# Editing a minibinder against Lentzea SMI1-KNR4

The target is the SMI1-KNR4 cell-wall protein from Lentzea.

Target sequence: MDLVDTWRALLGDVGKPAPQVDWAAVEAELGTALPADYRVLAENYPGLDIGQFLSVFHPVSSGPDEFSLREFAEQTLGNLRKLREDVPGLIPHPLHPEPGGVLPWGVTDNNDFLCWLRKGEPDEWPVVVTSVHEWWVHEGNMQSFLVGVLKREIVCPLFPDDFPDEDVVVESV

Starting binder: MKKFLNKKRNLIKAMFEFMEQQIALADDYAEKFEKAKDEEEEAEIVEEAIEEFKELKKEYIEEVR

Folding the sequences together gives this model.
């Protein structure tokens, strides 16, 4: 099953078209190429709210009061840098744009951040989940993470036991 | 749709306001960390900060639920 078929089987129809994405501009502004699974997601879906809990940010915001991927990542990274400056041992990974740094792409309603760990080629980047005081690595790409979590095939220790519900609802943002 | 979007936007703002509280907490530890005499004391300060961050997160979760 290819990338787009996997996303559609997992997420269904959210009733709103994906905004068009200028990938050269997005990747230049972020300073990195992005993995194919995310690019396929963003070409077929707008920003997402999964189970009214897990937000996935899109390169094009849904409006002036909503965060784009870049705006969310920059805000999160800026805050993480301040925390690291004050307590240097608090954060166990580099922070994008540093080599091998985490690059945020999503967040939960419990303030858990979902990031790529930029080690290796973009298509090989694992996912890191963090609440700042706790850090967890999924040894697989973003698509495998979301499939695994939403089908209850993997357990992210930072997530509550009640996510996802059996009938998880996926909505556009 | 409009009601739903307003709720999510407010939650995201609250999340970044919570990070400002985390940063304020970290500031309390910055002076302790600078005065630490060796790596063992630095590690103890980090572990103390981690435990306090954990408690702050529990308060946040109770507040937003």
């Amino acid at each position: 099953m290819d990338l787009v078929d996997t996303w559609r089987a997992l997420l269904g129809d959210v009733g709103k078209p994906a905004p068009q994405v200028d990938w050269a501009a997005v990747e230049a502004e972020l300073g990195t190429a992005l993995p194919a699974d995310y690019r396929v997601l963003a070409e077929n879906y707008p920003g997402l709210d999964i189970g009214q809990f897990l937000s996935v940010f899109h390169p094009v915001s849904s409006g002036p009061d909503e965060f784009s991927l870049r705006e969310f990542a920059e805000q999160t990274l800026g805050n993480l840098r301040k925390l690291r400056e004050d307590v240097p041992g608090l954060i166990p990974h580099p922070l994008h744009p540093e080599p091998g740094g985490v690059l945020p792409w999503g967040v939960t309603d419990n303030n858990d951040f979902l990031c790529w760990l930029r080690k290796g080629e973009p298509d090989e980047w694992p996912v890191v989940v963090t609440s700042v005081h706790e850090w967890w690595v999924h040894e697989g790409n973003m698509q495998s993470f979301l499939v695994g979590v939403l089908k209850r095939e993997i357990v992210c220790p930072l997530f509550p036991d009640d996510f996802p519900d059996e009938d998880v609802v996926v909505e556009s943002v | 749709m409009k009601k739903f979007l307003n709720k999510k936007r407010n939650l995201i703002k609250a999340m970044f306001e919570f990070m400002e509280q985390q940063i304020a907490l970290a500031d309390d530890y910055a002076e302790k960390f600078e005065k630490a005499k060796d790596e063992e004391e630095e590690a103890e300060i980090v572990e103390e900060a981690i435990e306090e961050f954990k408690e702050l997160k529990k308060e946040y979760i109770e507040e937003v639920r």

The structures here are predictions, and every binding outcome is computed from them rather than measured.

## The acidic patch and the N110 loop

Step 1 makes K8Y + A26Y, and the modelled interaction gets much weaker. On binder helix 1, K8 forms salt bridges with target D49 and D109, which a neutral tyrosine cannot keep. Y26 reaches target L83, V87 and L90, while binder F53 loses L83 and L90. Lost charge pairing and crowding may both contribute. The starting sequence remains the working design.

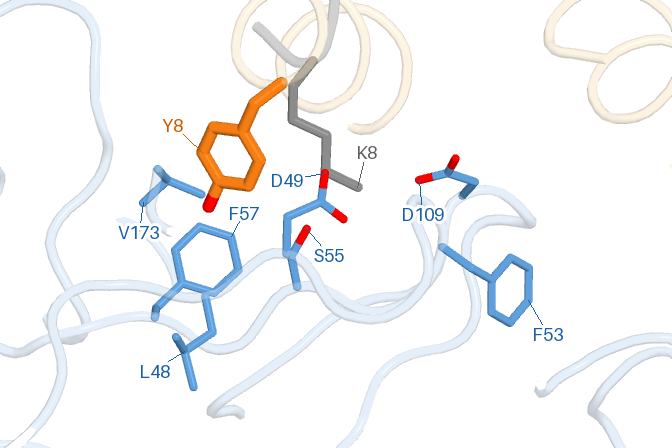
K8Y, with the old side chain gray, the new one orange, and target residues including D49, S55, D109 and V173 blue. Dashes in these pictures mark polar contacts in a single prediction; a bond that most other predictions lack is treated as absent in the text.

Step 2, Q22L + Y60F, strengthens the modelled interaction. On helix 2, F60 still rests against target N110 and N111 but gives up the tyrosine's hydrogen bond to the D109 backbone. L22 only grazes target L83. Binder M15 gains target D109, and R9 gains target E66. Less polar side chains may suit these sites, though neither edit is tested alone. Both enter the working design.

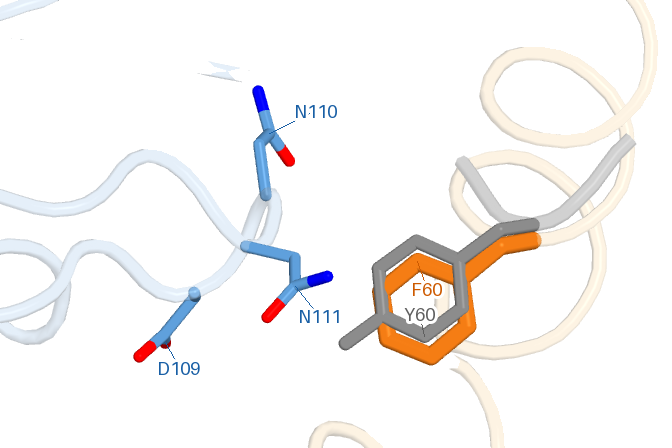
Y60F beside target D109, N110 and N111.

## Around target L83, H133 and F72

With I23A + F53W in step 3, the modelled interaction becomes much weaker. Binder I23 lies against target N79, K82 and L83, a surface that alanine hardly reaches. W53 keeps target L83 and L90 but loses V132, and binder I50 leaves target H133. A new salt bridge from D27 to target K82 apparently cannot offset the lost packing.

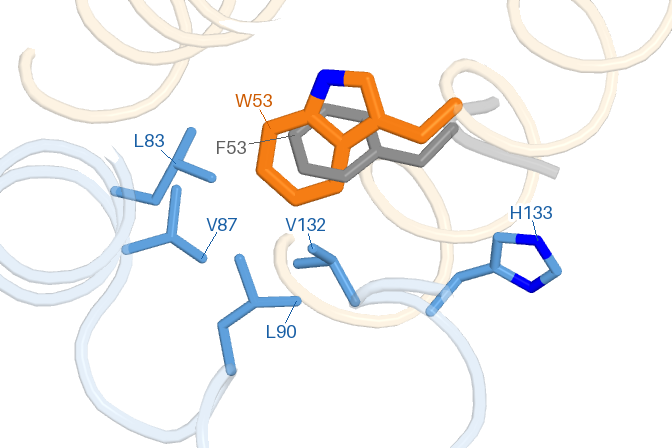
F53W among target L83, V87, L90, V132 and H133.

Step 4 tries F4R + I50W and gives a much weaker modelled interaction. Beforehand, F4 only brushes target Q52, while I50 sits against target H133. The variant cannot be placed reliably, so its contacts are unknown. Tryptophan may be too bulky at position 50, but that is conjecture.

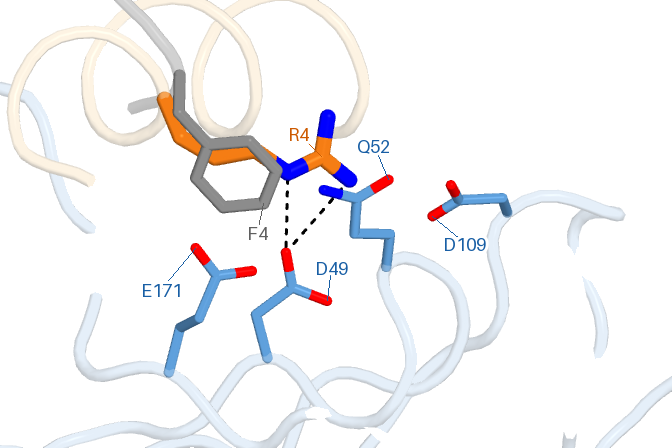
F4R with target D49, Q52, D109 and E171.

In step 5, F16H + F53P weakens the modelled interaction greatly. F16 normally nestles against target F67, F72 and Q75, and binder F53 against target L83, L90 and V132. No dependable pose emerges. Histidine is more polar than phenylalanine and proline tends to break helices, so either could disturb these largely hydrophobic contacts.

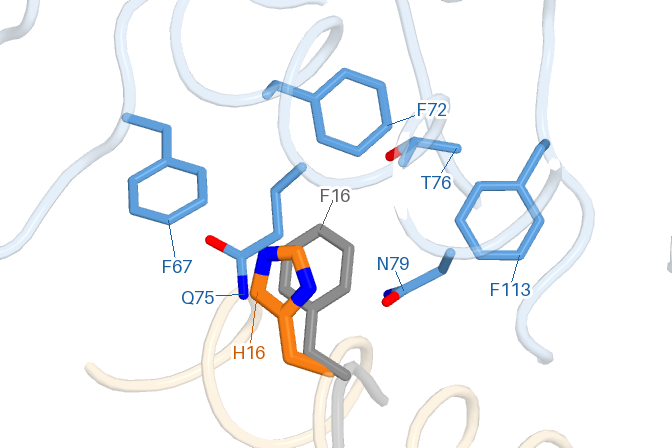
F16H near target F67, F72, Q75 and F113.

Step 6 introduces L11K + F33K, leaving the modelled interaction much weaker. K11 stays against target D109 and adds a salt bridge, and K33 still touches target P88. Elsewhere, however, binder I12, I50 and F53 lose target F57, H133 and L83, respectively. This scattered loss of packing may outweigh the new charge pair.

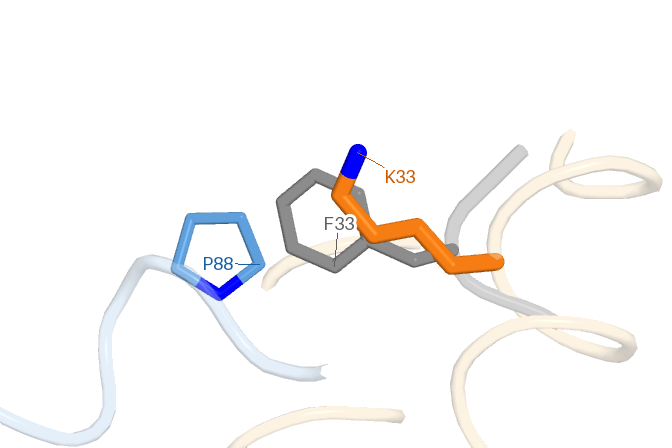
F33K next to target P88.

F16Y + I50D, in step 7, also makes the modelled interaction much weaker. Y16 keeps the phenylalanine's partners and adds a hydrogen bond to target T76, while D50 remains against target H133. Binder K8, R9 and I12 lose packing with target D49, E66 and F57, respectively. Partly burying a hydroxyl or a carboxylate could be costly, but the two effects cannot be separated.

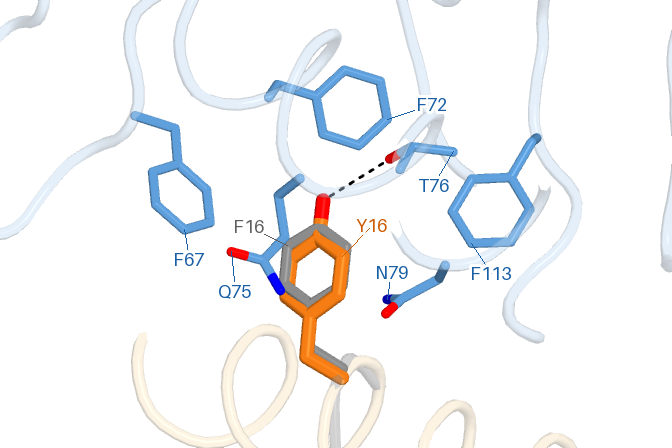
F16Y with target F67, F72, Q75 and T76.

Step 8 pairs M19S + I61K, and the modelled interaction weakens sharply. M19 spans target N79, F113 and V132, whereas the short serine reaches only N79, with a hydrogen bond. K61 retains the contact with target N110. Binder K8 loses its salt bridges as K7 picks up target D109. The missing hydrophobic reach of methionine is one plausible cause.

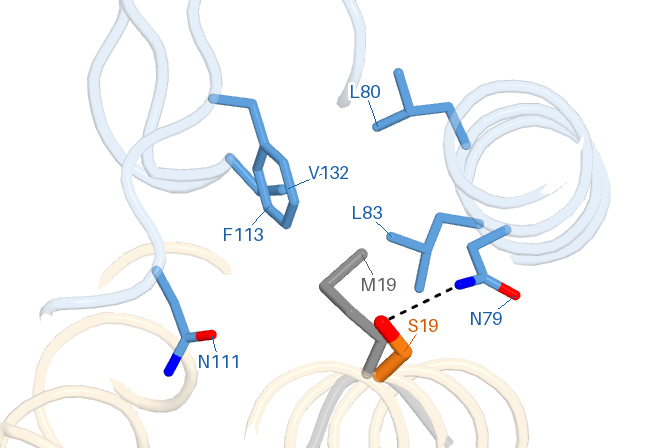
M19S among target N79, L83, F113 and V132.

For step 9, F53V + V64F, the modelled interaction is weaker. The smaller V53 touches target V132 and H133 but not L83 or L90. V64 only skims target D109, and F64 finds no consistent partner. The binder shifts, bringing M15 against target F67, F72 and F113 while K8 loses its bridge to target D109. Valine may be too short to cover the hydrophobic patch.

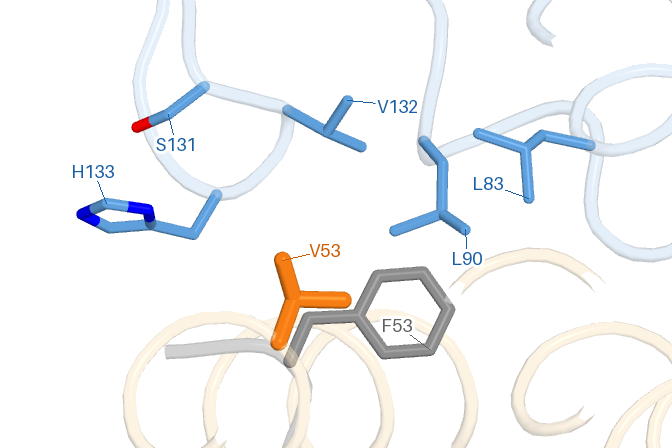
F53V beside target L83, L90, V132 and H133.

## The D65 loop and the surface around D109

Step 10 applies R9F + D27K, and the modelled interaction gets stronger. R9 rests on target E66, whereas F9 lies against D65 and F67, and binder K13 now touches F67 too. D27 sits near the like-charged target D86, which K27 only grazes. Aromatic packing and relief of repulsion are both reasonable explanations, and neither is isolated. Both edits join Q22L + Y60F in the working design.

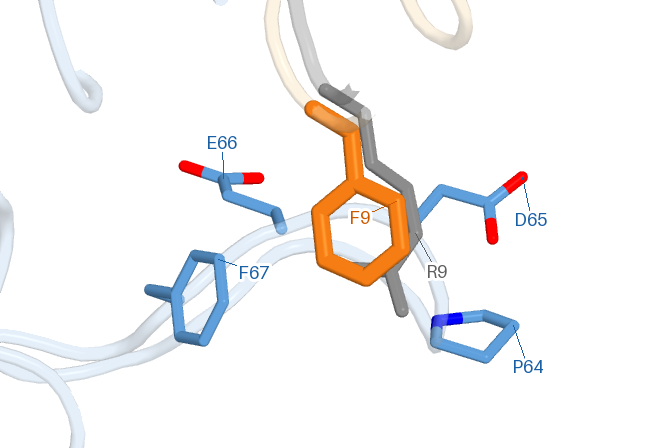
R9F alongside target P64, D65, E66 and F67.

After K3T + M15K in step 11, the modelled interaction is essentially unchanged. Position 3 has no lasting target contact either way. Like methionine, K15 touches target V107, and it adds a salt bridge to D109 and a backbone hydrogen bond with N111. Meanwhile binder K8 loses its salt bridges and F9 leaves target F67, so gains and losses may cancel. The edits are not kept.

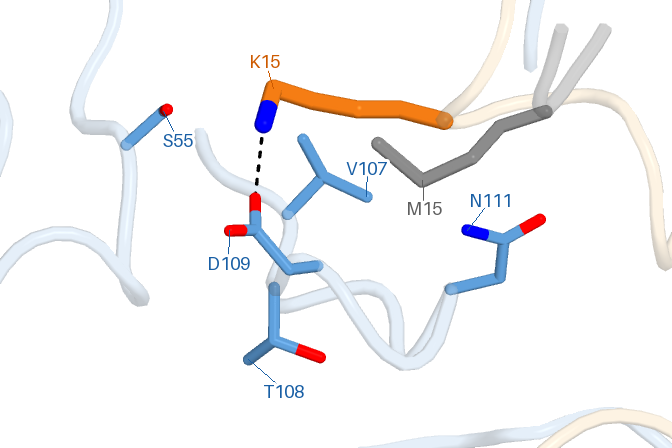
M15K with target V107, D109 and N111.

## The target's helical face and the rim

Step 12 tests I23F + V46F, with a much weaker modelled interaction as the result. F23 keeps target N79, K82 and L83, and F46 extends from target G89 onto V87 and L90. Yet binder F53 loses target L83 and V132, and M19 also loses V132. The larger rings may displace contacts that matter more.

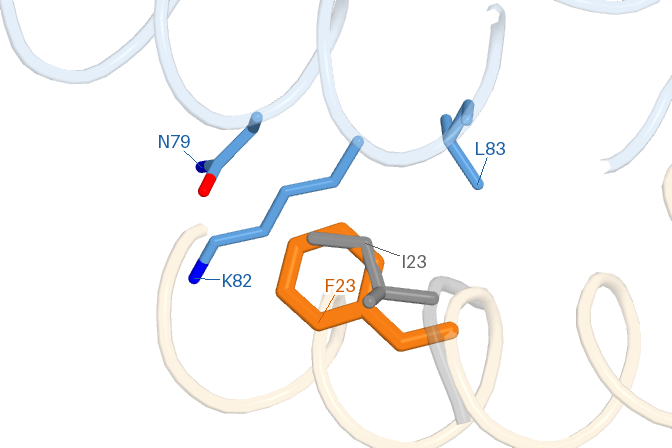
I23F against target N79, K82 and L83.

In step 13, F4R + F18Y leaves the modelled interaction far weaker. F4 has no regular partner in the working design, while R4 forms a salt bridge with target E171. Y18 settles against target N111, which F18 only brushes. Binder F60 gains target N110 and K13 loses target F67. These contacts do not explain so large a drop.

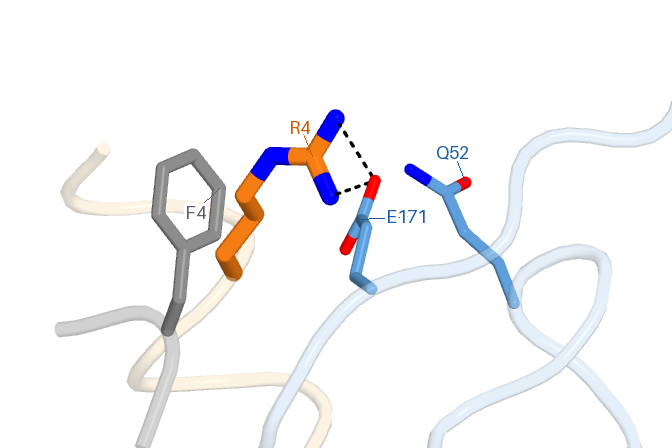
F4R near target Q52 and E171.

## The hydrophobic patches and N111

Step 14 makes N6F + F53E, and the modelled interaction is much weaker. N6 lies at the fringe, just reaching target D65, while binder F53 covers target L83, L90 and V132. The variant's placement is too uncertain to read, but a charged glutamate would be expected to suit that nonpolar patch poorly.

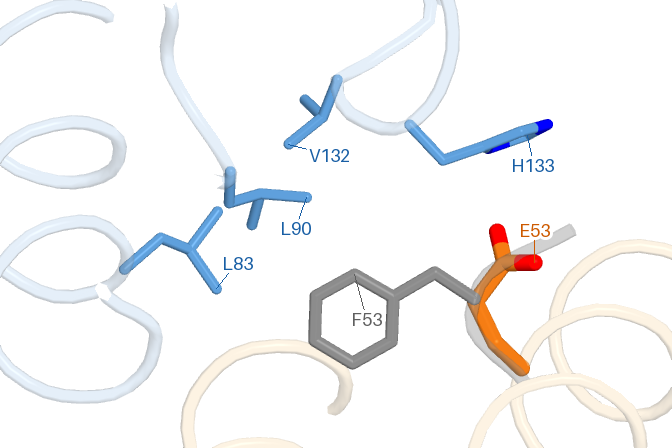
F53E with target L83, L90, V132 and H133.

With F18V + F60L, step 15 greatly weakens the modelled interaction. Both original rings lie by target N111, F60 firmly and F18 lightly. The prediction gives no trustworthy arrangement for the variant. Smaller side chains might undermine the interface or the binder's own fold.

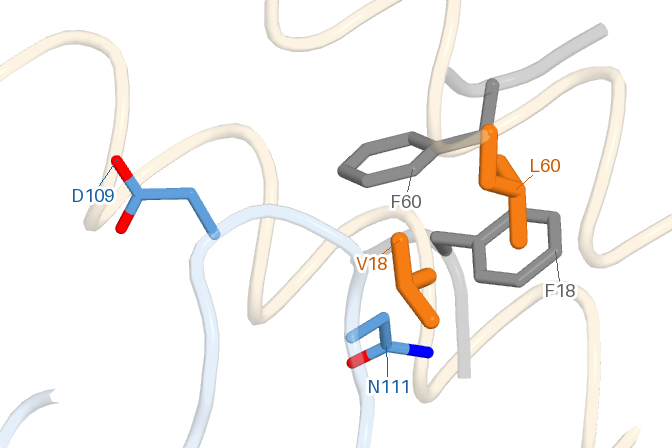
F60L and F18V near target D109 and N111, with the variant laid onto the earlier design's pose.

Step 16, F16I + F53Y, yields a much weaker modelled interaction. Isoleucine removes the ring facing target F67 and F72, and tyrosine adds a hydroxyl to the ring facing target L83, L90 and V132. Either might spoil the fit, though without a reliable pose the cause stays open.

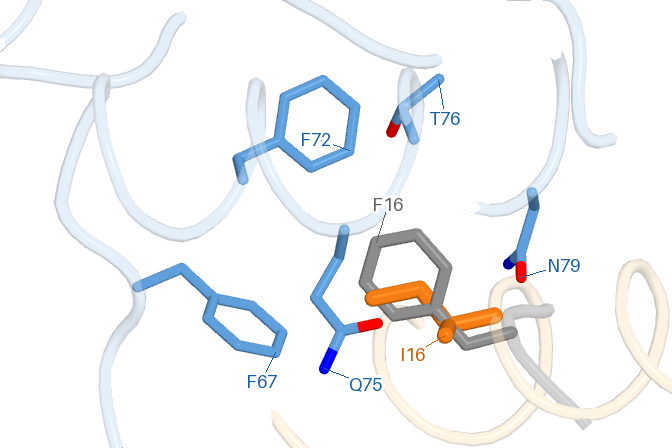
F16I among target F67, F72, Q75, T76 and N79.

## The whole interface

The best design carries R9F + Q22L + D27K + Y60F. Its modelled interaction is much stronger than that of the starting binder, and its interface is predicted with confidence.

Final binder: MKKFLNKKFNLIKAMFEFMEQLIALAKDYAEKFEKAKDEEEEAEIVEEAIEEFKELKKEFIEEVR

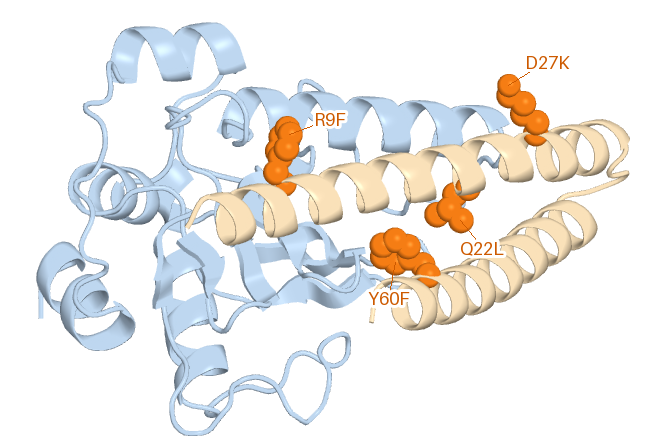
The final complex, with the target pale blue, the binder pale orange, and side chains that differ from the start as orange spheres.

The predictions favor a closely fitted hydrophobic face. Binder F16 meets target F67 and F72, M19 reaches target F113 and V132, I23 lies along target N79, K82 and L83, and binder F53 covers target L83, L90 and V132. Every pair of edits involving these positions weakens the modelled interaction, although no edit is tested alone. Around them, binder F9 and I12 rest on target F67, I50 on target H133, and F60 on target N111, with a nonpolar L22 at the margin.

The favored design also sets lysines opposite the target's acids: K8 bridges to D49 and D109, K57 bridges to D112, and K27 replaces a negative charge near D86. The predictions argue against shrinking, enlarging or adding polarity to binder positions 16, 19, 23, 50 and 53 in the ways tried, and against crowding binder F53 with rings at 26 or 46. They give no support to buying an extra salt bridge or hydrogen bond at the cost of existing packing.